# Fitting a helical minibinder to an Exiguobacterium protein

The starting design is a 90-residue minibinder that lays its first two helices against a group-specific protein from Exiguobacterium, or possibly one domain of it. The structures and binding changes described here are a computer model's predictions, not laboratory observations.

Target sequence: MKLYIASRFDHTLTVRWLRDELRLRGHDLTYDWTMNDRAEDPEALRNIGLSEFEAVQQADAFVLVLPAGKSSHVELGVALATNRPIYLCMPDATYFTGPLASTFYHIGRTTPCFGTKEEWLTQIIADRSPEEQLTS

Starting binder: SLRAKMRELIDIMERLENQGLNEDVEYIATVLSRIGAVVEGEAPPLSDEEIDQRIRDAEERGEAVKSDPLRRRAYELLIEILRELRRQNQ

Modelled complex:
Amino acid sequence: MKLYIASRFDHTLTVRWLRDELRLRGHDLTYDWTMNDRAEDPEALRNIGLSEFEAVQQADAFVLVLPAGKSSHVELGVALATNRPIYLCMPDATYFTGPLASTFYHIGRTTPCFGTKEEWLTQIIADRSPEEQLTS
Amino acid sequence: SLRAKMRELIDIMERLENQGLNEDVEYIATVLSRIGAVVEGEAPPLSDEEIDQRIRDAEERGEAVKSDPLRRRAYELLIEILRELRRQNQ
Repeated sequence: MKLYIASRFDHTLTVRWLRDELRLRGHDLTYDWTMNDRAEDPEALRNIGLSEFEAVQQADAFVLVLPAGKSSHVELGVALATNRPIYLCMPDATYFTGPLASTFYHIGRTTPCFGTKEEWLTQIIADRSPEEQLTS
Repeated sequence: SLRAKMRELIDIMERLENQGLNEDVEYIATVLSRIGAVVEGEAPPLSDEEIDQRIRDAEERGEAVKSDPLRRRAYELLIEILRELRRQNQ
């Protein structure tokens, strides 16, 4: 399975942990923005933006680690528009139903995942298990 | 640039976490989370008073660990980031 994981830049370590744990289980990312070079010029920014936009569309599932930034919410919009399964990873429900919640968390094929990063990973893997597709 | 400093700081935090230095990582992550919310427009800018307090806290922590170059560099980067945010408040 190929995933795209979106978040605010300060969640880089969490995103890298999720990437590494997914890779250990035979999955991968469509794009790893946590490894991007520092880009400030328009051409480099355009190339990164095109890569991210394409990578969200090619993903089998989209993961959003909340709280997330404006660019991550644009990517959420792309995942919604392409009818991808979406996992909203949050410490607790205050980001899902509180004053920080987006109405877009409540549409499409969204699944809220609460708790620790380990609990998020468990919920994503359980929902996307190849055995479930073979045995159901 | 601010983005470059934040990336370098996060890369150092990964190395510190791998060494088991979780107290430094947790403190710095708390400050970066506040900064992330501000940069993304999810929270009002840090006041000059809050920035100055965070700089003092980081200076104290960096002095306490100055014999460890990696830990010292992490707090130096945090201070540089906070100073840039203070300039942006002008």

On binder helix 1, Met6 and Ile10 rest against target Phe9, with Ile10 also reaching target Thr12 and Leu13. Binder Asp11 and Glu14 form salt bridges with target Arg16. Helix 2 and the following loop meet target Arg8 through binder Ser33, Glu40 and Glu42.

Each step makes several swaps in the baseline, the best design so far. Swaps are always in the binder, and target residues are labelled as such.

## The start of helix 1 and the middle of helix 2

The first step combines Arg7Ser with Gln53Arg, and predicted binding is essentially unchanged. Arg7 hydrogen-bonds to the backbone of target Asn36 but sits near the like charge of target Arg16. Serine gives up both and only grazes target Arg38, so the loss and the relief may cancel. Position 53, on helix 3, stays clear of the target. Neither swap is kept.

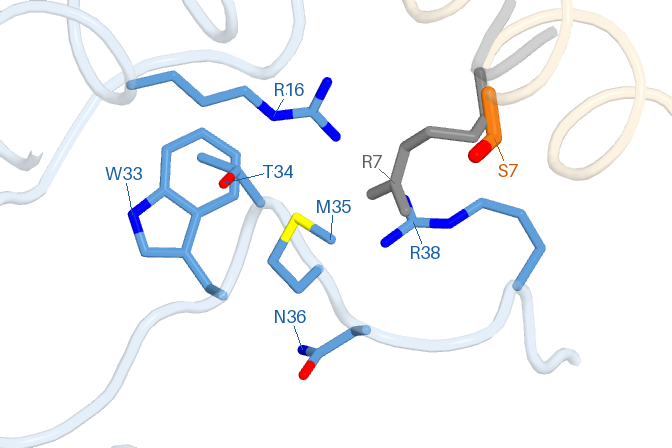
Arg7Ser near target Arg16, Asn36 and Arg38, with the old side chain in gray, the new one in orange and target residues in blue. Only one of the repeated predictions is pictured each time, with dashes for its possible hydrogen bonds; the discussion ignores those that don't recur across predictions.

With Ala4Arg and Gly36Val, predicted binding is improved. Glycine, on helix 2, hardly reaches target Arg8 and Asp10, while valine's branched side chain sits against both. Position 4 loses its contact with target Arg38, and binder Glu40 lets go of target Gly69 and Lys70. Valine filling a gap is the likeliest explanation, though it is not tested alone. Both swaps enter the baseline.

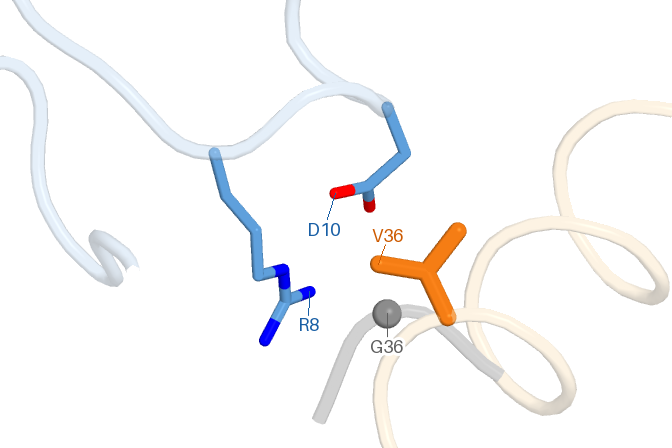
Gly36Val beside target Arg8 and Asp10.

Ser1Lys, Met6Asp and Met13Trp together rank far lower, and the model cannot place the binder reliably. In the baseline, Ser1 hydrogen-bonds to target Glu40, Met6 lies against target Phe9, and Met13 brushes target Leu13. A charge beside the phenyl ring could be costly, as could tryptophan's bulk. The baseline stands.

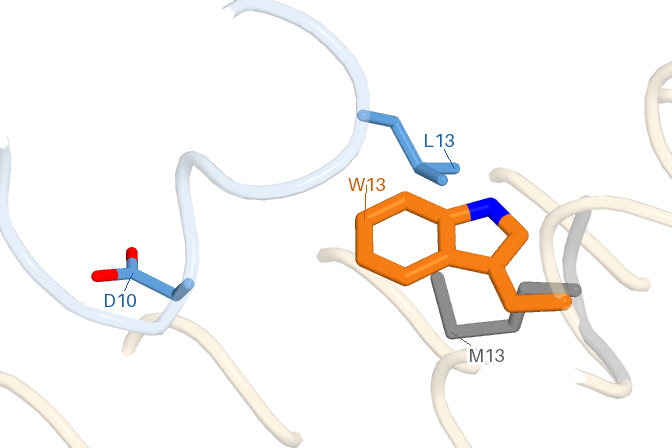
Met13Trp near target Asp10 and Leu13, with the variant laid onto the earlier pose.

## Around target Phe9, Asp10 and Leu13

Next come Ile10Phe, Ala29Gln and Ala37Ser, and the predicted effect is positive. Phenylalanine keeps isoleucine's contacts with target Phe9, Thr12 and Leu13 and extends to target Asp10. On helix 2, Gln29 hydrogen-bonds to the backbone of target Asp10 and Ser37 to target Arg8, where the alanines offered little or nothing.

Helix 1 also changes partners. Binder Arg4 and Arg7 now meet target Asp37, Arg7 through a salt bridge, while the hydrogen bonds to target Glu40 and Asn36 disappear. A broader nonpolar surface and new polar contacts may both contribute. All three swaps are carried forward.

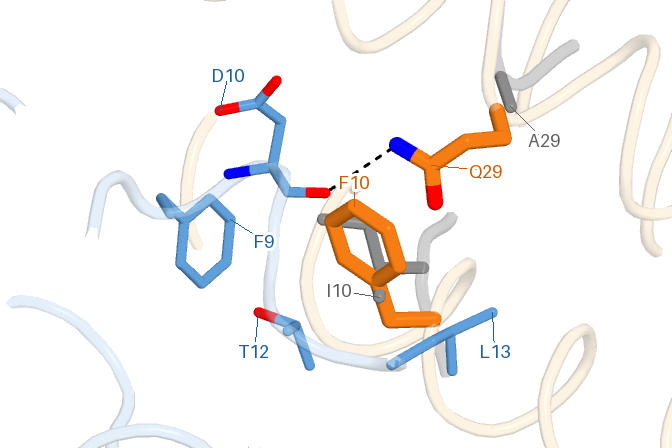
Ile10Phe and Ala29Gln with target Phe9, Asp10, Thr12 and Leu13.

Pairing Glu14Leu with Glu40Trp is predicted to be very harmful and leaves no trustworthy pose. Binder Glu14 bridges target Arg16 and Arg19, despite the like charge of target Asp20 nearby, and binder Glu40 lies against target Arg8. Removing both acids plausibly spoils the match to these arginines, and the pair is dropped.

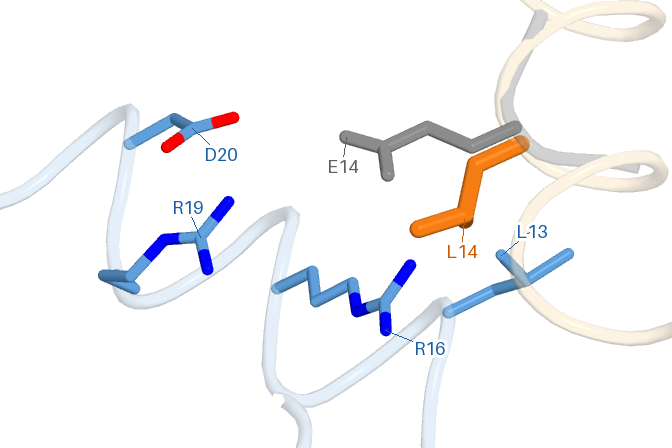
Glu14Leu near target Leu13, Arg16, Arg19 and Asp20, with the variant laid onto the earlier pose.

Arg7Trp with Phe10His sharply reduces predicted binding. Tryptophan trades the salt bridge to target Asp37 for contact with target Phe9 and Arg38. Histidine, smaller and more polar than phenylalanine, keeps target Asp10 and Thr12 but loses target Phe9 and Leu13. That thinner nonpolar coverage may matter more than the gains elsewhere, which include a salt bridge from binder Asp11 to target Arg38. Neither swap stays.

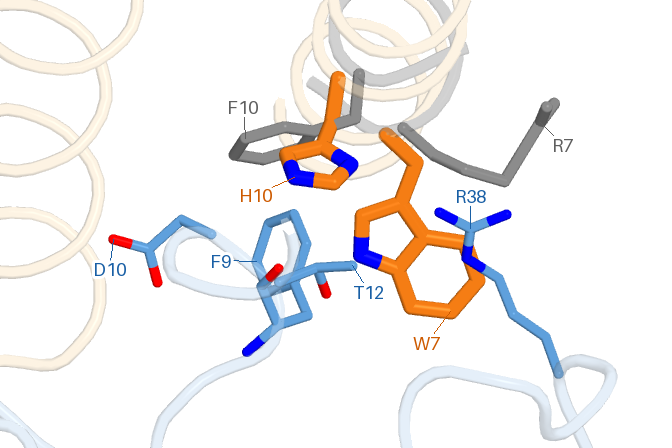
Phe10His and Arg7Trp with target Phe9, Asp10, Thr12 and Arg38, the old binder laid onto the new pose.

The variant carrying Arg7Ala and Val36Asn ranks lower. Alanine cannot bridge to target Asp37, and asparagine touches target Asp10 but no longer target Arg8, which also loses its hydrogen bond from binder Ser37. Since shortening position 7 was tolerated in the starting design, suspicion leans toward the loss of valine, although Arg7 has changed partners since then. The baseline holds.

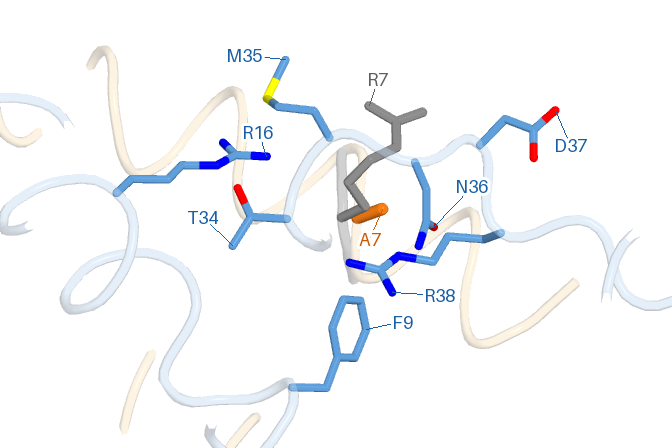
Arg7Ala near target Phe9, Asp37 and Arg38.

For Phe10Glu and Leu32Asp, the predicted effect is strongly negative, with no dependable placement of the binder. Phe10 covers a partly nonpolar patch, and Leu32 lies just within reach of target Asp10. Acids at these positions would probably repel that aspartate and give up hydrophobic surface. Both are discarded.

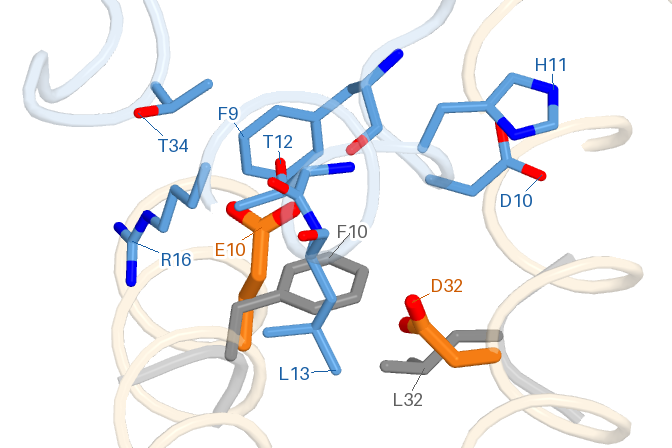
Phe10Glu and Leu32Asp near target Phe9, Asp10 and Leu13, with the variant laid onto the earlier pose.

Val25Leu and Gln29Arg, both on helix 2, rank much lower. Position 25 only skims target Leu13 with either side chain. Arginine drops glutamine's hydrogen bond to the backbone of target Asp10 and forms no salt bridge in return. Binder Glu14 also loses target Arg19, and binder Glu40 loses target Arg8. These modest shifts do not clearly explain so large a fall, and the swaps are left behind.

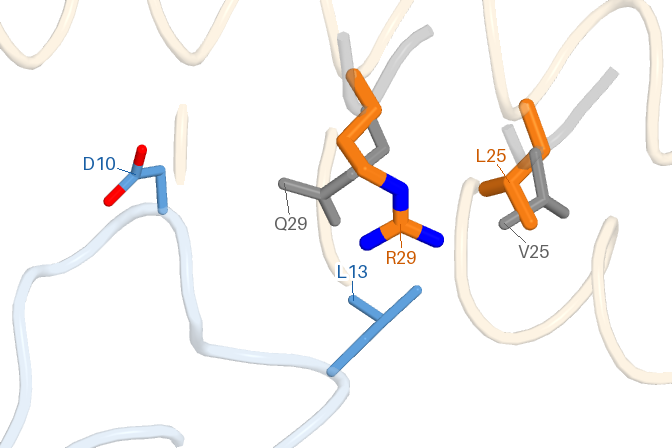
Gln29Arg and Val25Leu near target Asp10 and Leu13.

## The charged rim

Predicted binding is greatly reduced by Phe10Met, Glu14Phe and Glu42Ala. Methionine reaches the same target residues as phenylalanine. Phe14 leans on target Leu13 and Arg16 but cannot replace the salt bridges to target Arg16 and Arg19, and Ala42 abandons the one to target Arg8. Binder Arg7 loses its bridge to target Asp37 too. Lost charge pairing is a reasonable explanation, though methionine may share the blame. None is kept.

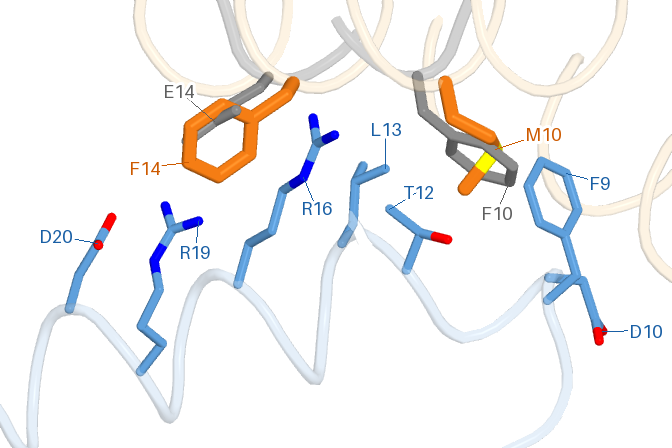
Phe10Met and Glu14Phe with target Phe9, Leu13, Arg16 and Arg19.

Thr30Arg with Glu42Asp is predicted to be harmless. Position 30 makes no lasting contact either way, and the shorter aspartate still forms the salt bridge to target Arg8. The loop after helix 2 seems able to deliver either acid. With no gain, the baseline remains.

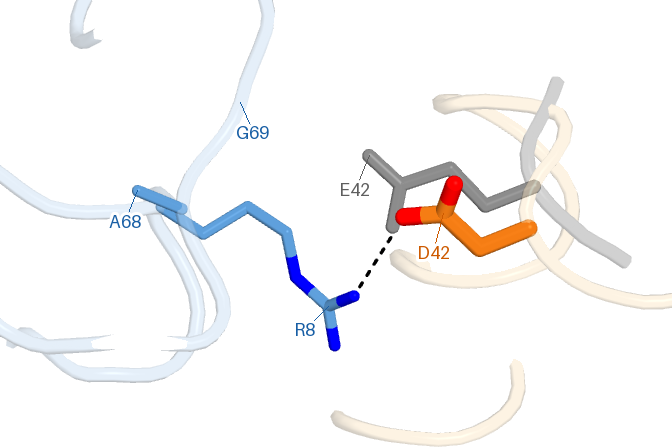
Glu42Asp beside target Arg8, Ala68 and Gly69.

Ser1Arg and Glu40Trp send the design far down the ranking. Position 1 remains at the fringe of target Glu40. Binder Trp40, however, loses the glutamate's contact with target Arg8 and finds no stable substitute. A bulky neutral ring appears poorly suited to this basic corner, though the swap is not isolated. The pair is set aside.

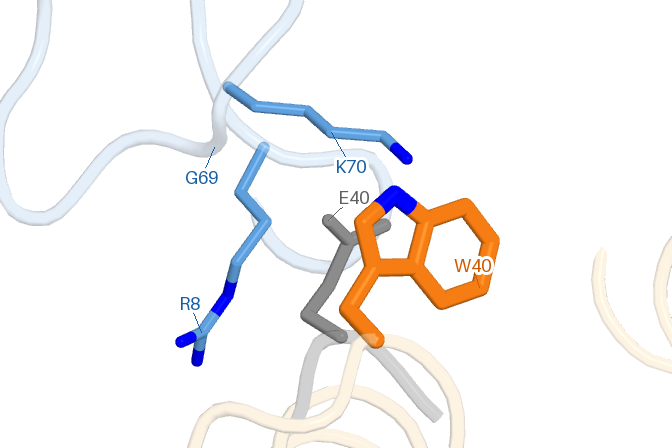
Glu40Trp near target Arg8, Gly69 and Lys70.

With Gln29Glu and Glu42Asp, predicted binding is about the same. Asp42 again holds target Arg8. Glu29 gives up the backbone hydrogen bond to target Asp10, and binder Glu14 loses its bridge to target Arg19, so neither interaction looks essential. The baseline keeps Gln29 and Glu42.

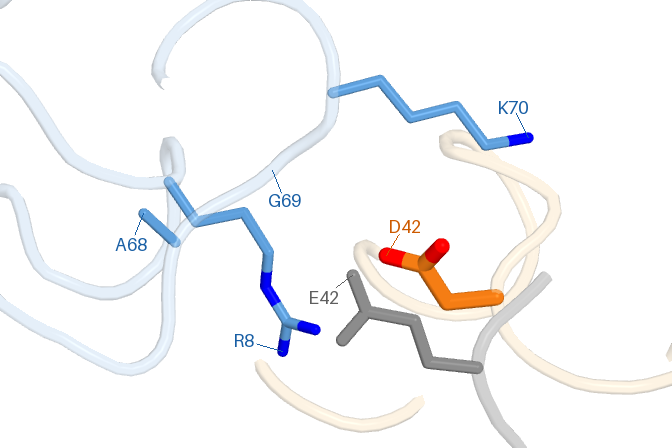
Glu42Asp with target Arg8, Gly69 and Lys70.

Combining Arg4Glu, Val36Asn and Glu40Asp has a large negative predicted effect. Glu4 puts a like charge against target Asp37. Asn36 keeps valine's neighbours, but binder Ser37 again loses its hydrogen bond to target Arg8. Asp40 retains the charge yet scarcely reaches that arginine, hinting that length matters here. Any of these could hurt, and none is adopted.

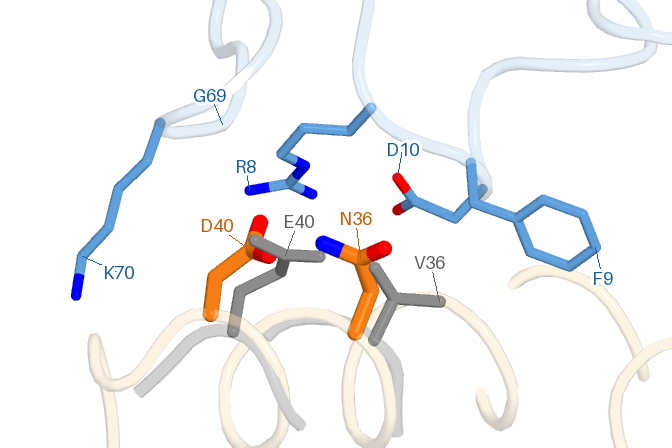
Val36Asn and Glu40Asp near target Arg8, Asp10, Gly69 and Lys70.

## Target Phe9, Arg38 and their neighbours

Arg3Met and Arg7Lys are predicted to be helpful. Arg3 touches target Phe9 and Arg38, bringing its positive charge close to the latter's. Methionine keeps both contacts without the repulsion. Lys7 gives up the salt bridge to target Asp37 and lies along target Phe9, Met35 and Arg38, albeit near the like charge of target Arg16. Binder Arg4 now rests against target Arg38.

Less repulsion at position 3 and closer packing around the phenyl ring could both contribute. This pair joins the baseline.

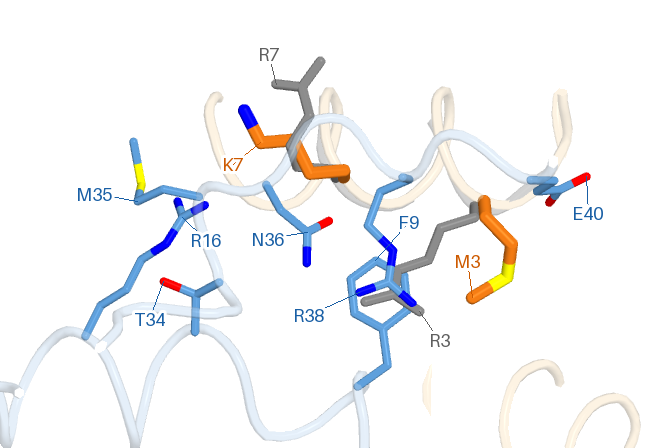
Arg7Lys and Arg3Met with target Phe9, Arg16, Met35 and Arg38.

The trio Phe10Arg, Gln29Met and Glu40Gln ranks far lower, and the model settles on no convincing pose. Arginine puts a charge where the ring covers target Phe9, Asp10 and Thr12. Methionine cannot make glutamine's hydrogen bond, and Gln40 removes the negative charge beside target Arg8. Positions 10 and 40 seem the likelier causes, since that hydrogen bond was lost harmlessly before. The baseline is retained.

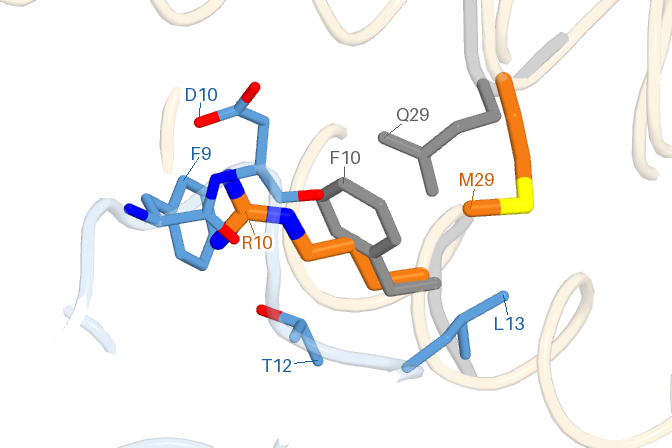
Phe10Arg and Gln29Met near target Phe9, Asp10, Thr12 and Leu13, with the variant laid onto the earlier pose.

Arg4Gln, Met13Leu and Glu40Met are predicted to do substantial harm. Gln4 still touches target Arg38, and its hydrogen bond simply moves from the backbone of target Asp37 to that of target Arg38. Leu13 of the binder meets target Leu13 as methionine did. The clearest loss is at binder position 40, where methionine leaves target Arg8, again suggesting that glutamate matters there. These swaps are not kept.

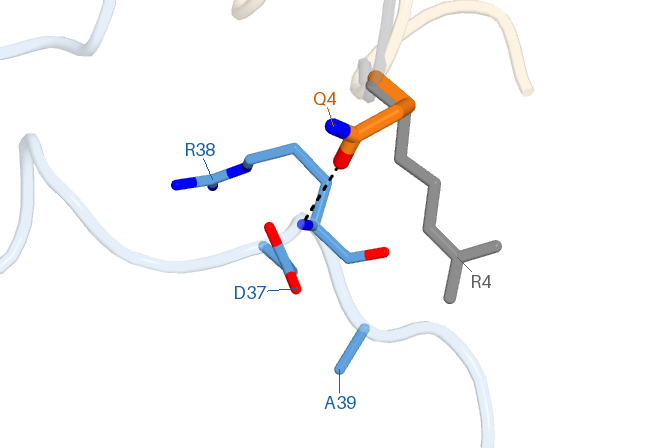
Arg4Gln beside target Asp37, Arg38 and Ala39.

Under Phe10Met and Gln29Tyr, predicted binding is reduced. Methionine keeps target Phe9 and Thr12 but exchanges target Asp10 for target Leu13. Tyrosine rests on target Asp10 without the backbone hydrogen bond. Binder Met13 and Ser33 lose packing and Glu14 loses target Arg19, while binder Glu40 regains target Gly69 and Lys70. A flexible chain may fill the central patch less well than a ring, though tyrosine could also be responsible. The baseline stays.

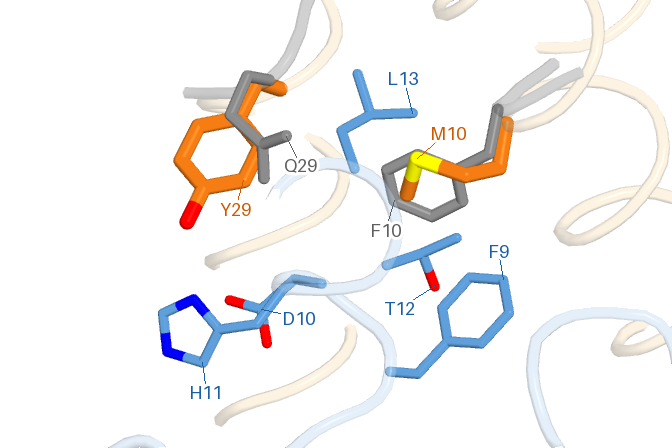
Phe10Met and Gln29Tyr with target Phe9, Asp10, Thr12 and Leu13.

## What this target wants

The best design carries Arg3Met, Ala4Arg, Arg7Lys, Ile10Phe, Ala29Gln, Gly36Val and Ala37Ser. It ranks far above the start, and its interface is predicted with confidence.

Final binder: SLMRKMKELFDIMERLENQGLNEDVEYIQTVLSRIVSVVEGEAPPLSDEEIDQRIRDAEERGEAVKSDPLRRRAYELLIEILRELRRQNQ

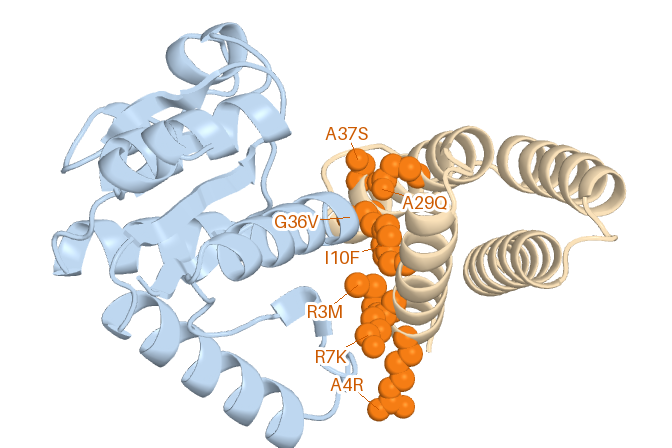
The whole final complex, with the target in pale blue, the binder in pale orange and side chains that differ from the start as orange spheres.

Because swaps always came in groups, the lessons for single positions are inferences. The predictions favor a nonpolar cover for target Phe9, built from binder Met3, Met6, Phe10 and the long side chain of Lys7, with Met13 against target Leu13. On helix 2, they favor compact Val36 against target Arg8 and Asp10, with Ser33 and Ser37 supplying hydrogen bonds. Position 29 accepts glutamine or glutamate.

Around that centre, the predictions favor acids facing the target's arginines: binder Asp11 and Glu14 toward target Arg16, and binder Glu40 and an acid at position 42 toward target Arg8. Position 42 tolerates aspartate, whereas every variant that replaces binder Glu40 ranks far lower.

They argue against polar or charged residues at binder positions 6 and 10, asparagine at 36, hydrophobic replacements for the rim acids, and like charges facing target Asp37 or, from position 3, target Arg38.